A tyrosine on a helix of bacterial large ribosomal subunit protein uL13 lay at the centre of the site modelled for this nanobody. All structures and effects on binding were computed, and none was measured.

Target sequence: MKTHQPKIAEIQRNWHLMDASKEPLGRLASSAAYLLIGKQRIDYAPNYDMGDYVVVNNAEKVNVTGKKSSQKVYRSHSGYPGGFKEVTFKRLLEKKPEEIIRKAVFGMLPDNRLKKFRMKRLMIVRDGSNPYADKFNNK

Starting nanobody: DVQLVESGGGVVQPGGSLRLSCVASGYTDSINLVGWYRQAPGKEREKVAHILSFGSTSYADSAKGRFTISRDESKNTVYLQMNSLRPEDTAAYYCRAMGLSPDSDYWGQGTLVTVSS

Structure prediction before any mutation:
Amino acid sequence: MKTHQPKIAEIQRNWHLMDASKEPLGRLASSAAYLLIGKQRIDYAPNYDMGDYVVVNNAEKVNVTGKKSSQKVYRSHSGYPGGFKEVTFKRLLEKKPEEIIRKAVFGMLPDNRLKKFRMKRLMIVRDGSNPYADKFNNK
Amino acid sequence: DVQLVESGGGVVQPGGSLRLSCVASGYTDSINLVGWYRQAPGKEREKVAHILSFGSTSYADSAKGRFTISRDESKNTVYLQMNSLRPEDTAAYYCRAMGLSPDSDYWGQGTLVTVSS
Repeated sequence: MKTHQPKIAEIQRNWHLMDASKEPLGRLASSAAYLLIGKQRIDYAPNYDMGDYVVVNNAEKVNVTGKKSSQKVYRSHSGYPGGFKEVTFKRLLEKKPEEIIRKAVFGMLPDNRLKKFRMKRLMIVRDGSNPYADKFNNK
Repeated sequence: DVQLVESGGGVVQPGGSLRLSCVASGYTDSINLVGWYRQAPGKEREKVAHILSFGSTSYADSAKGRFTISRDESKNTVYLQMNSLRPEDTAAYYCRAMGLSPDSDYWGQGTLVTVSS
């Protein structure tokens, strides 16, 4: 039996919902990157864009202190510039929590031609809503 | 860097139940997916179920409604509860853990499940 290699338009991509308040940022970003790459798929191939969609909600509640990783992510304590970095990070979290998550995921994806397409499938929602709920109907 | 140890296999009559366990040790923080796979004699290895690190699950059609994958994070253990077992479920069952890195793809050595009258 010959293996049919699907066209991009034939790829059926699943949708995943992740709650930013329930995992440390590093683990959240790693899991999102994993799904955007599509490694969970049986037909995964490293140079083929087979990734799924990822919705991250509760971005405003993102957990930057990694208790489960046994490591506190608190780089704002280092030195005199650390004082300004701590204030700046807190302000970024208040203004642009979506960007914090987006940058973390971006840093975990391979630097190749697929990266921009994978990032386009990452949807980040500030509050606990899911404006993409219609897409989670797998019919 | 990650070791997987399966247990819970055995011989059971049709209609019976078994619970497989997969205990993970090592640097498990890098793992995004844990899954159960099986290989019957003379057949290709196939996915049975997986659980993602944030709790989402997926099942093969052959397992839906009969098998349940679950996780006890405090014990680094993933379970496969297998109910209503049939002779065609007879196989070696393998635990697999995968992470983001290309090097993060680990297999257990397997546990045998035999369903026969």

Numbering is sequential along each chain, with no antibody scheme applied. In the starting model, that tyrosine, Tyr34, was surrounded by nanobody Asn32 and Leu33 from CDR1 and Met98 and Leu100 from CDR3. CDR2 lay against target Ser31, Leu35 and Met18, while the CDR3 backbone hydrogen-bonded to target Lys39. All mutations were in the nanobody, and each variant was built on and compared with the running best, initially the starting design.

## Variant 1: position 100

The CDR3 mutation p.Leu100Val was predicted to be strongly deleterious. Leucine had packed against target Ala33, Tyr34 and Met108. Valine kept the first two and the backbone hydrogen bond to Lys39, but touched Ser30 in place of Met108. The shorter side chain probably could not fill this hydrophobic recess, and a new bond from nanobody Asn32 to the target Ser30 backbone did not compensate.

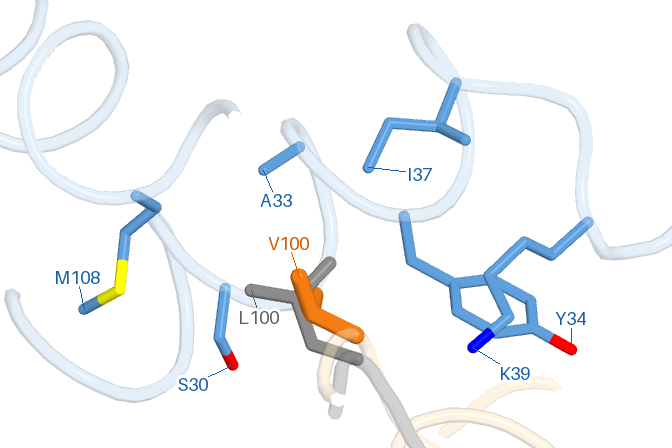
Close-up of p.Leu100Val near target Ala33, Tyr34 and Met108, with the old side chain gray, the new one orange and target residues blue. In every panel, a dashed line is a polar contact in that particular model; the text follows the consensus of the predictions, so the two can differ.

## Variant 2: position 33

With p.Leu33Arg in CDR1, predicted affinity decreased sharply. Leucine had rested on target Tyr34 and Gln40, whereas arginine kept only Tyr34, and nanobody Met98 lost its contact with that ring. Elsewhere, nanobody Thr28 gained a backbone hydrogen bond to target Arg27, but framework Glu73 came close to the like-charged target Glu23. A long, positive side chain may have been a poor fit near target Lys39.

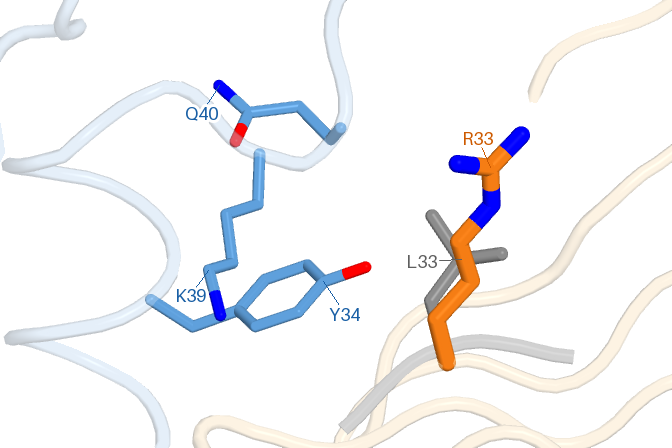
Position 33 with p.Leu33Arg, beside target Tyr34, Lys39 and Gln40.

## Variant 3: position 32

The CDR1 mutation p.Asn32Leu was expected to reduce affinity. Asparagine had hydrogen-bonded to target Ser30 and Ser31 while packing on Tyr34. Leucine touched the same residues, but its side chain could not bond to their hydroxyls, a likely cost on this polar stretch of helix. Nanobody Leu52 and Met98 also lost their packing on target Leu35 and Tyr34, respectively.

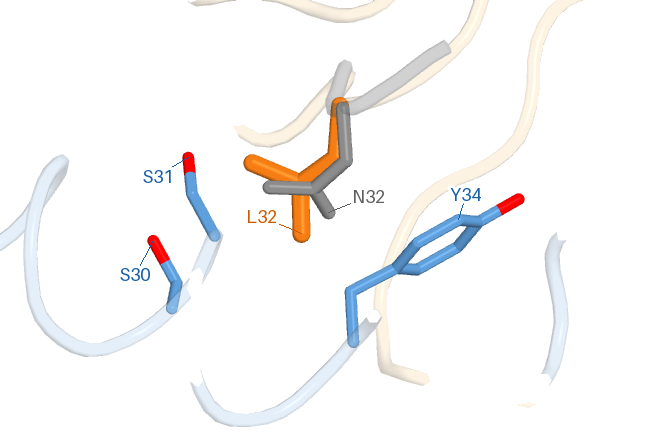
The p.Asn32Leu mutation against target Ser30, Ser31 and Tyr34.

## Variant 4: position 52

In CDR2, p.Leu52Phe ranked lower than the running best. Leucine had made a simple hydrophobic contact with target Leu35, which phenylalanine retained while also reaching His16 and Gln40. The contacts alone did not explain the drop, although a rigid ring may have suited the space less well.

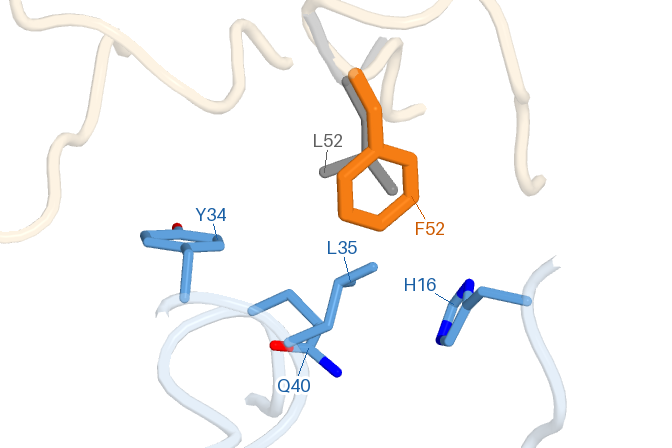
Close-up of p.Leu52Phe among target His16, Tyr34, Leu35 and Gln40.

## Variant 5: positions 33 and 102

Together, p.Leu33Asp in CDR1 and p.Pro102Asp in CDR3 were predicted to be beneficial. Asp33 gave up leucine's contact with target Gln40 but hydrogen-bonded to Tyr34 as well as packing on it. Asp102, like the proline before it, only grazed target Lys39, and framework Lys47 gained a hydrogen bond to the target Gln40 backbone. Negative charge plausibly suited this basic region, but the two contributions could not be separated. This variant became the running best.

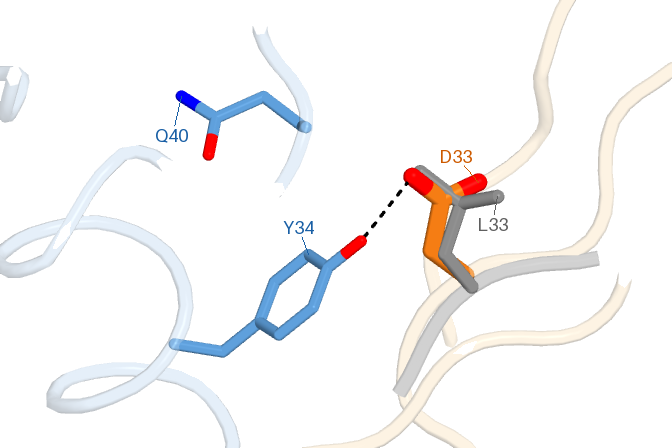
The p.Leu33Asp mutation next to target Tyr34 and Gln40.

## Variant 6: positions 52 and 56

The CDR2 pair p.Leu52Thr and p.Ser56Ile was predicted to bind much worse. Leu52 had packed on target Leu35, and Ser56 had brushed His16. The new complex could not be modelled reliably, leaving no contacts to compare. Shortening the hydrophobic side chain at 52 was one possible cause, but neither mutation was isolated.

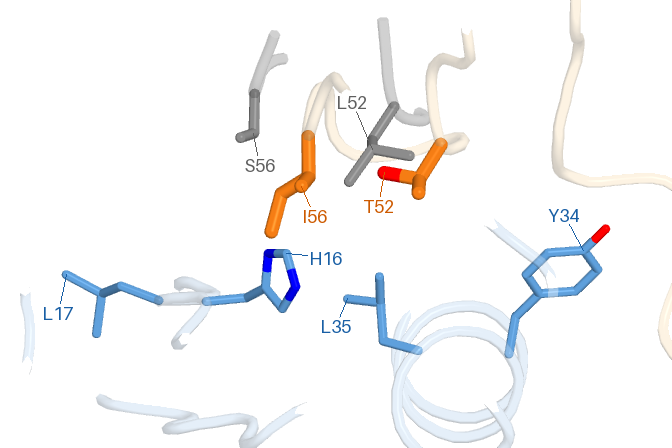
The p.Leu52Thr and p.Ser56Ile mutations with target His16, Leu17, Tyr34 and Leu35.

## Variant 7: position 56

Predicted affinity increased with p.Ser56Glu in CDR2. Where serine had hardly reached target His16, glutamate packed against this strand residue and hydrogen-bonded to it. Its extra length probably brought a good acceptor within range of the imidazole. Glu56 was carried forward with Asp33 and Asp102.

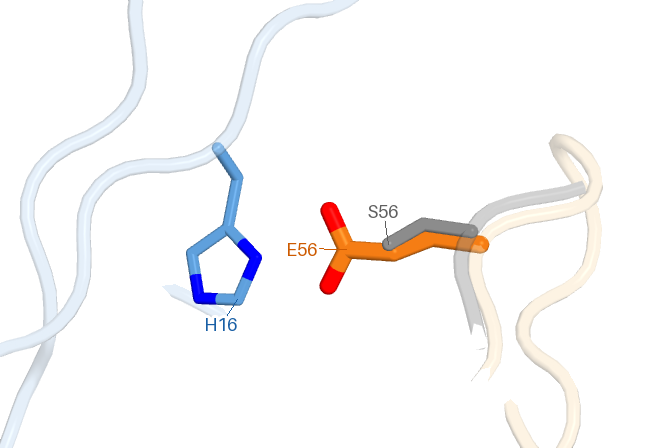
Close-up of p.Ser56Glu and target His16.

## Variant 8: positions 50 and 54

Combining p.His50Thr and p.Phe54Trp in CDR2 was expected to reduce affinity substantially. His50 had packed on target Gln40, while threonine made no lasting contact. Phe54 had covered target Met18, Ser31 and Leu35, and tryptophan, despite its larger ring, lost Met18. Either loss of packing could have been responsible.

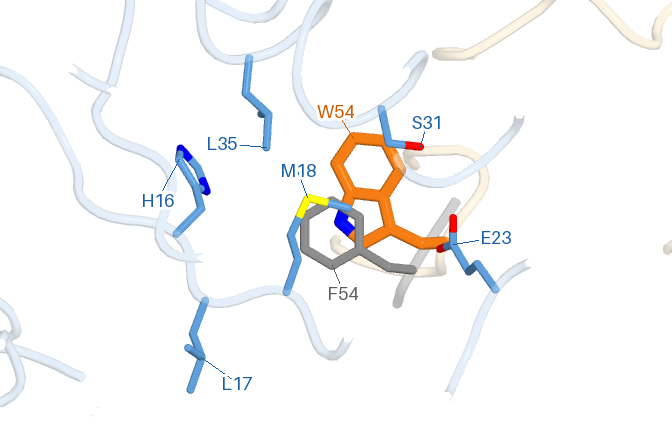
The p.Phe54Trp mutation near target Met18, Ser31 and Leu35.

## Variant 9: positions 33, 52, 56 and 101

A variant carrying p.Asp33Leu, p.Leu52Tyr, p.Glu56Ser and p.Ser101Arg ranked far lower. The reversions at 33 and 56 removed side chains that had hydrogen-bonded to target Tyr34 and His16. Tyrosine added bulk where Leu52 had met target Leu35, and arginine put a positive charge where the Ser101 backbone had bonded to target Lys39. Without a dependable binding geometry, these possible costs could not be told apart.

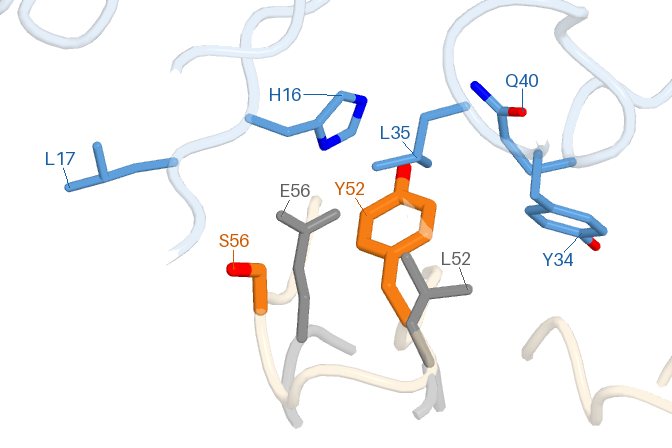
The p.Leu52Tyr and p.Glu56Ser mutations with target His16, Tyr34, Leu35 and Gln40.

## Variant 10: positions 33 and 99

The pairing of p.Asp33Arg in CDR1 with p.Gly99Leu in CDR3 was predicted to be highly deleterious. Asp33 had hydrogen-bonded to target Tyr34, and the Gly99 backbone to target Lys39, but the variant's placement on the target was uncertain. The result agreed with arginine's earlier showing at 33, though replacing a flexible glycine could also have strained the loop.

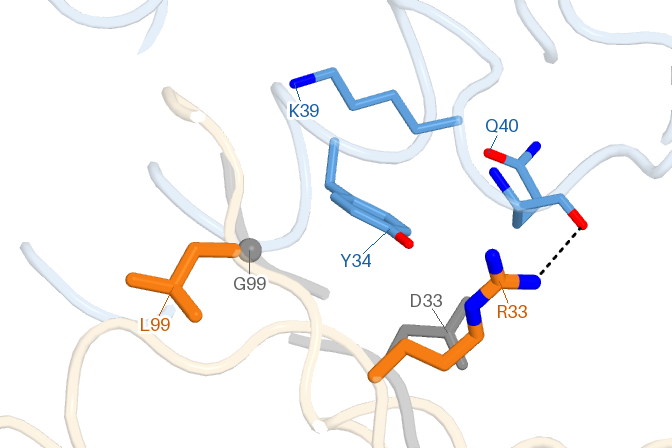
Close-up of p.Asp33Arg and p.Gly99Leu by target Tyr34, Lys39 and Gln40.

## Variant 11: position 52

On its own, p.Leu52Tyr caused a large decrease in predicted affinity. No trustworthy complex emerged to show what replaced leucine's packing on target Leu35, but this mutation could have sufficed to explain variant 9. Along with the phenylalanine and threonine results, it suggested that the position favored an aliphatic side chain of about leucine's size.

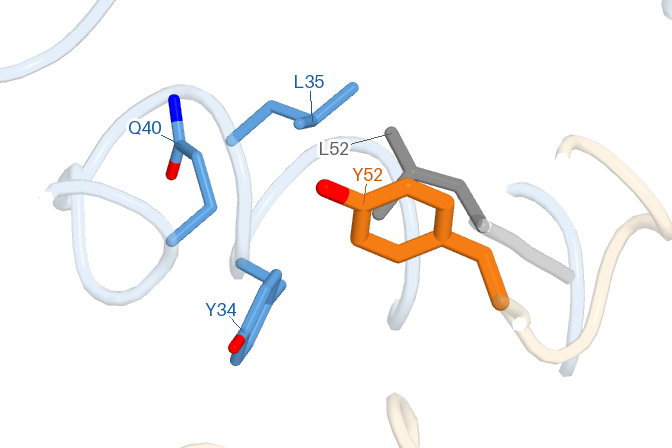
The p.Leu52Tyr mutation beside target Tyr34, Leu35 and Gln40.

## Variant 12: position 29

The CDR1 mutation p.Asp29Glu was predicted to be neutral. Both residues hydrogen-bonded to target Arg27 through their backbone, so lengthening the side chain while keeping its charge probably mattered little. Asp29 was retained.

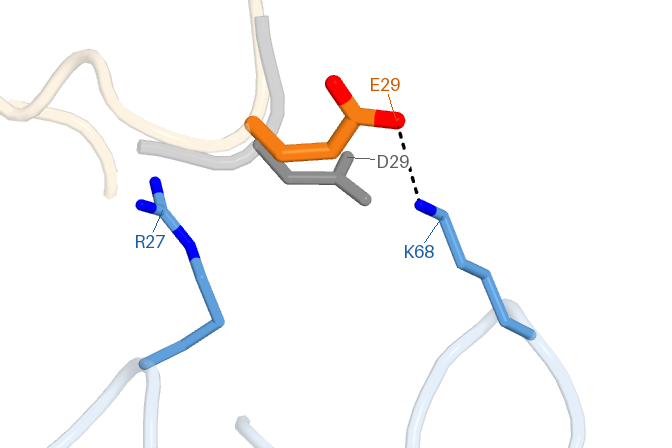
Position 29 with p.Asp29Glu, near target Arg27 and Lys68.

## Variant 13: position 32

With p.Asn32Ser, predicted affinity was essentially unchanged. In the running best, asparagine hydrogen-bonded to target Ser30, whereas serine bonded to and packed on Ser31, and both lay against Tyr34. Nanobody Phe54 lost contact with target Ser31, as did Leu100 with Tyr34. Unlike leucine, serine preserved a polar link to the helix, which may explain why it was tolerated. The running best kept Asn32.

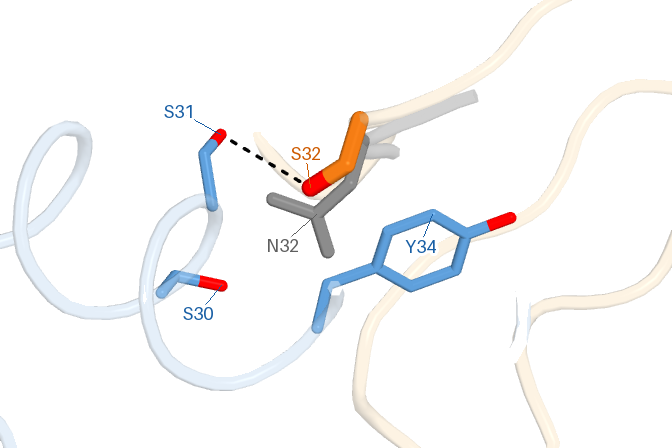
Close-up of p.Asn32Ser with target Ser30, Ser31 and Tyr34.

## Variant 14: positions 28, 32, 33 and 98

The combination of p.Thr28Ile, p.Asn32Ser, p.Asp33Leu and p.Met98Gly was expected to enhance affinity. Neither residue at 28 made steady contact. Ser32 again shifted the hydrogen bond from target Ser30 to Ser31, and Leu33 exchanged aspartate's bond to target Tyr34 for renewed packing on Gln40. Gly98 only skimmed Tyr34, on which methionine had packed.

The surrounding interface rearranged as well. Nanobody Tyr37 gained packing on target Ile42, and Arg96 hydrogen-bonded to the backbone of target Lys39 and Gln40. Nanobody Lys47 and His50 lost their contacts with Gln40, and Gly99 its bond to Lys39. Removing the methionine may have let the target loop settle closer, but no single mutation could be credited. All four were carried forward.

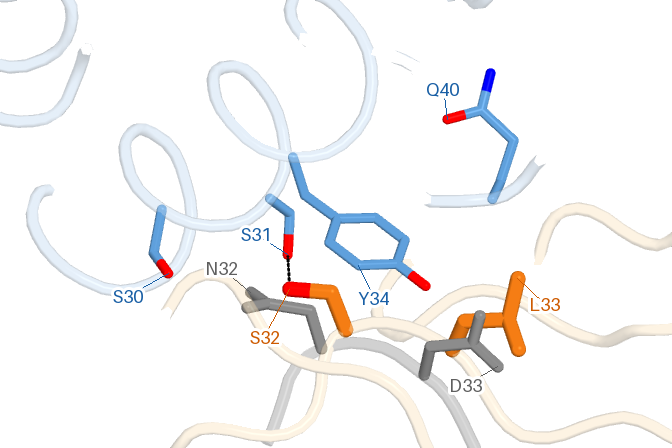
The p.Asn32Ser and p.Asp33Leu mutations with target Ser30, Ser31, Tyr34 and Gln40.

## Variant 15: positions 32, 53, 99 and 100

A variant with p.Ser32Gly, p.Ser53Ala, p.Gly99Arg and p.Leu100Phe was predicted to bind far worse. Ser32 and Ser53 had each hydrogen-bonded to target Ser31, and both hydroxyls were removed. Arginine replaced a glycine bordering target Tyr34 and Lys39, and phenylalanine added bulk where Leu100 had fitted against Ser30, Ala33 and Met108. The modelled complex was too uncertain to show which change mattered.

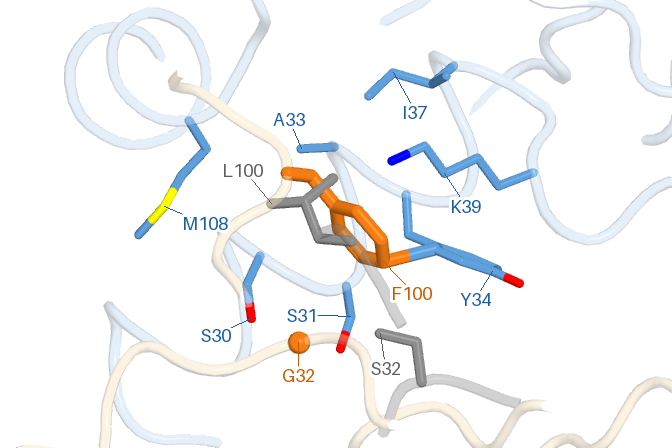
Close-up of p.Leu100Phe and p.Ser32Gly near target Ser30, Ser31, Ala33, Tyr34 and Met108.

## Final design and target preferences

Variant 14 was the best overall, ranking far higher than the start, with a confidently predicted interface. It carried p.Thr28Ile, p.Asn32Ser, p.Ser56Glu, p.Met98Gly and p.Pro102Asp, with Leu33 restored.

Final nanobody: DVQLVESGGGVVQPGGSLRLSCVASGYIDSISLVGWYRQAPGKEREKVAHILSFGETSYADSAKGRFTISRDESKNTVYLQMNSLRPEDTAAYYCRAGGLSDDSDYWGQGTLVTVSS

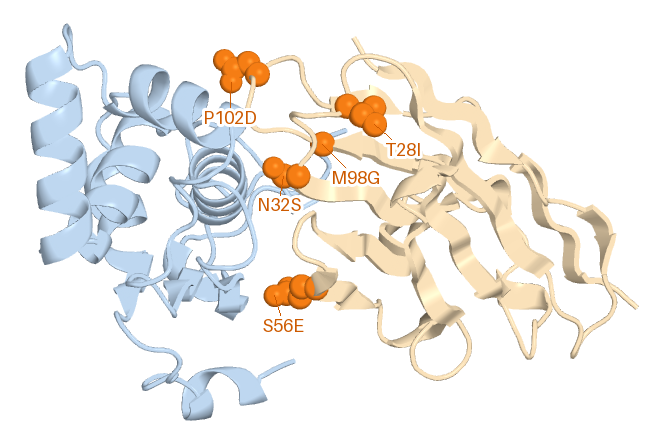
The final complex, with the target pale blue, the nanobody pale orange and side chains that differ from the start as orange spheres.

The predictions favored closely fitted hydrophobic side chains on the nanobody: Leu100 reaching target Ala33 and Met108, Leu52 on Leu35 and, less certainly, Phe54 across Met18 and Leu35. Target Tyr34 accepted either leucine or aspartate at nanobody position 33, depending on the accompanying mutations.

Around this core, the models favored a small hydrogen-bonding residue at 32, serine or asparagine, with Ser53 also bonding to target Ser31, and glutamate at 56 to reach target His16. In the final model, the target loop from Lys39 to Ile42 was held by hydrogen bonds from nanobody Arg96 and the Leu100 and Ser101 backbone, a salt bridge from Asp102 to Lys39, and framework Tyr37 and Arg45 packing on Ile42.

The predictions argued against valine at 100, aromatic rings at 52, leucine at 32 and arginine at 33. Replacing Gly99 or putting arginine at 101 also appeared unfavorable, though these were tried only alongside other mutations.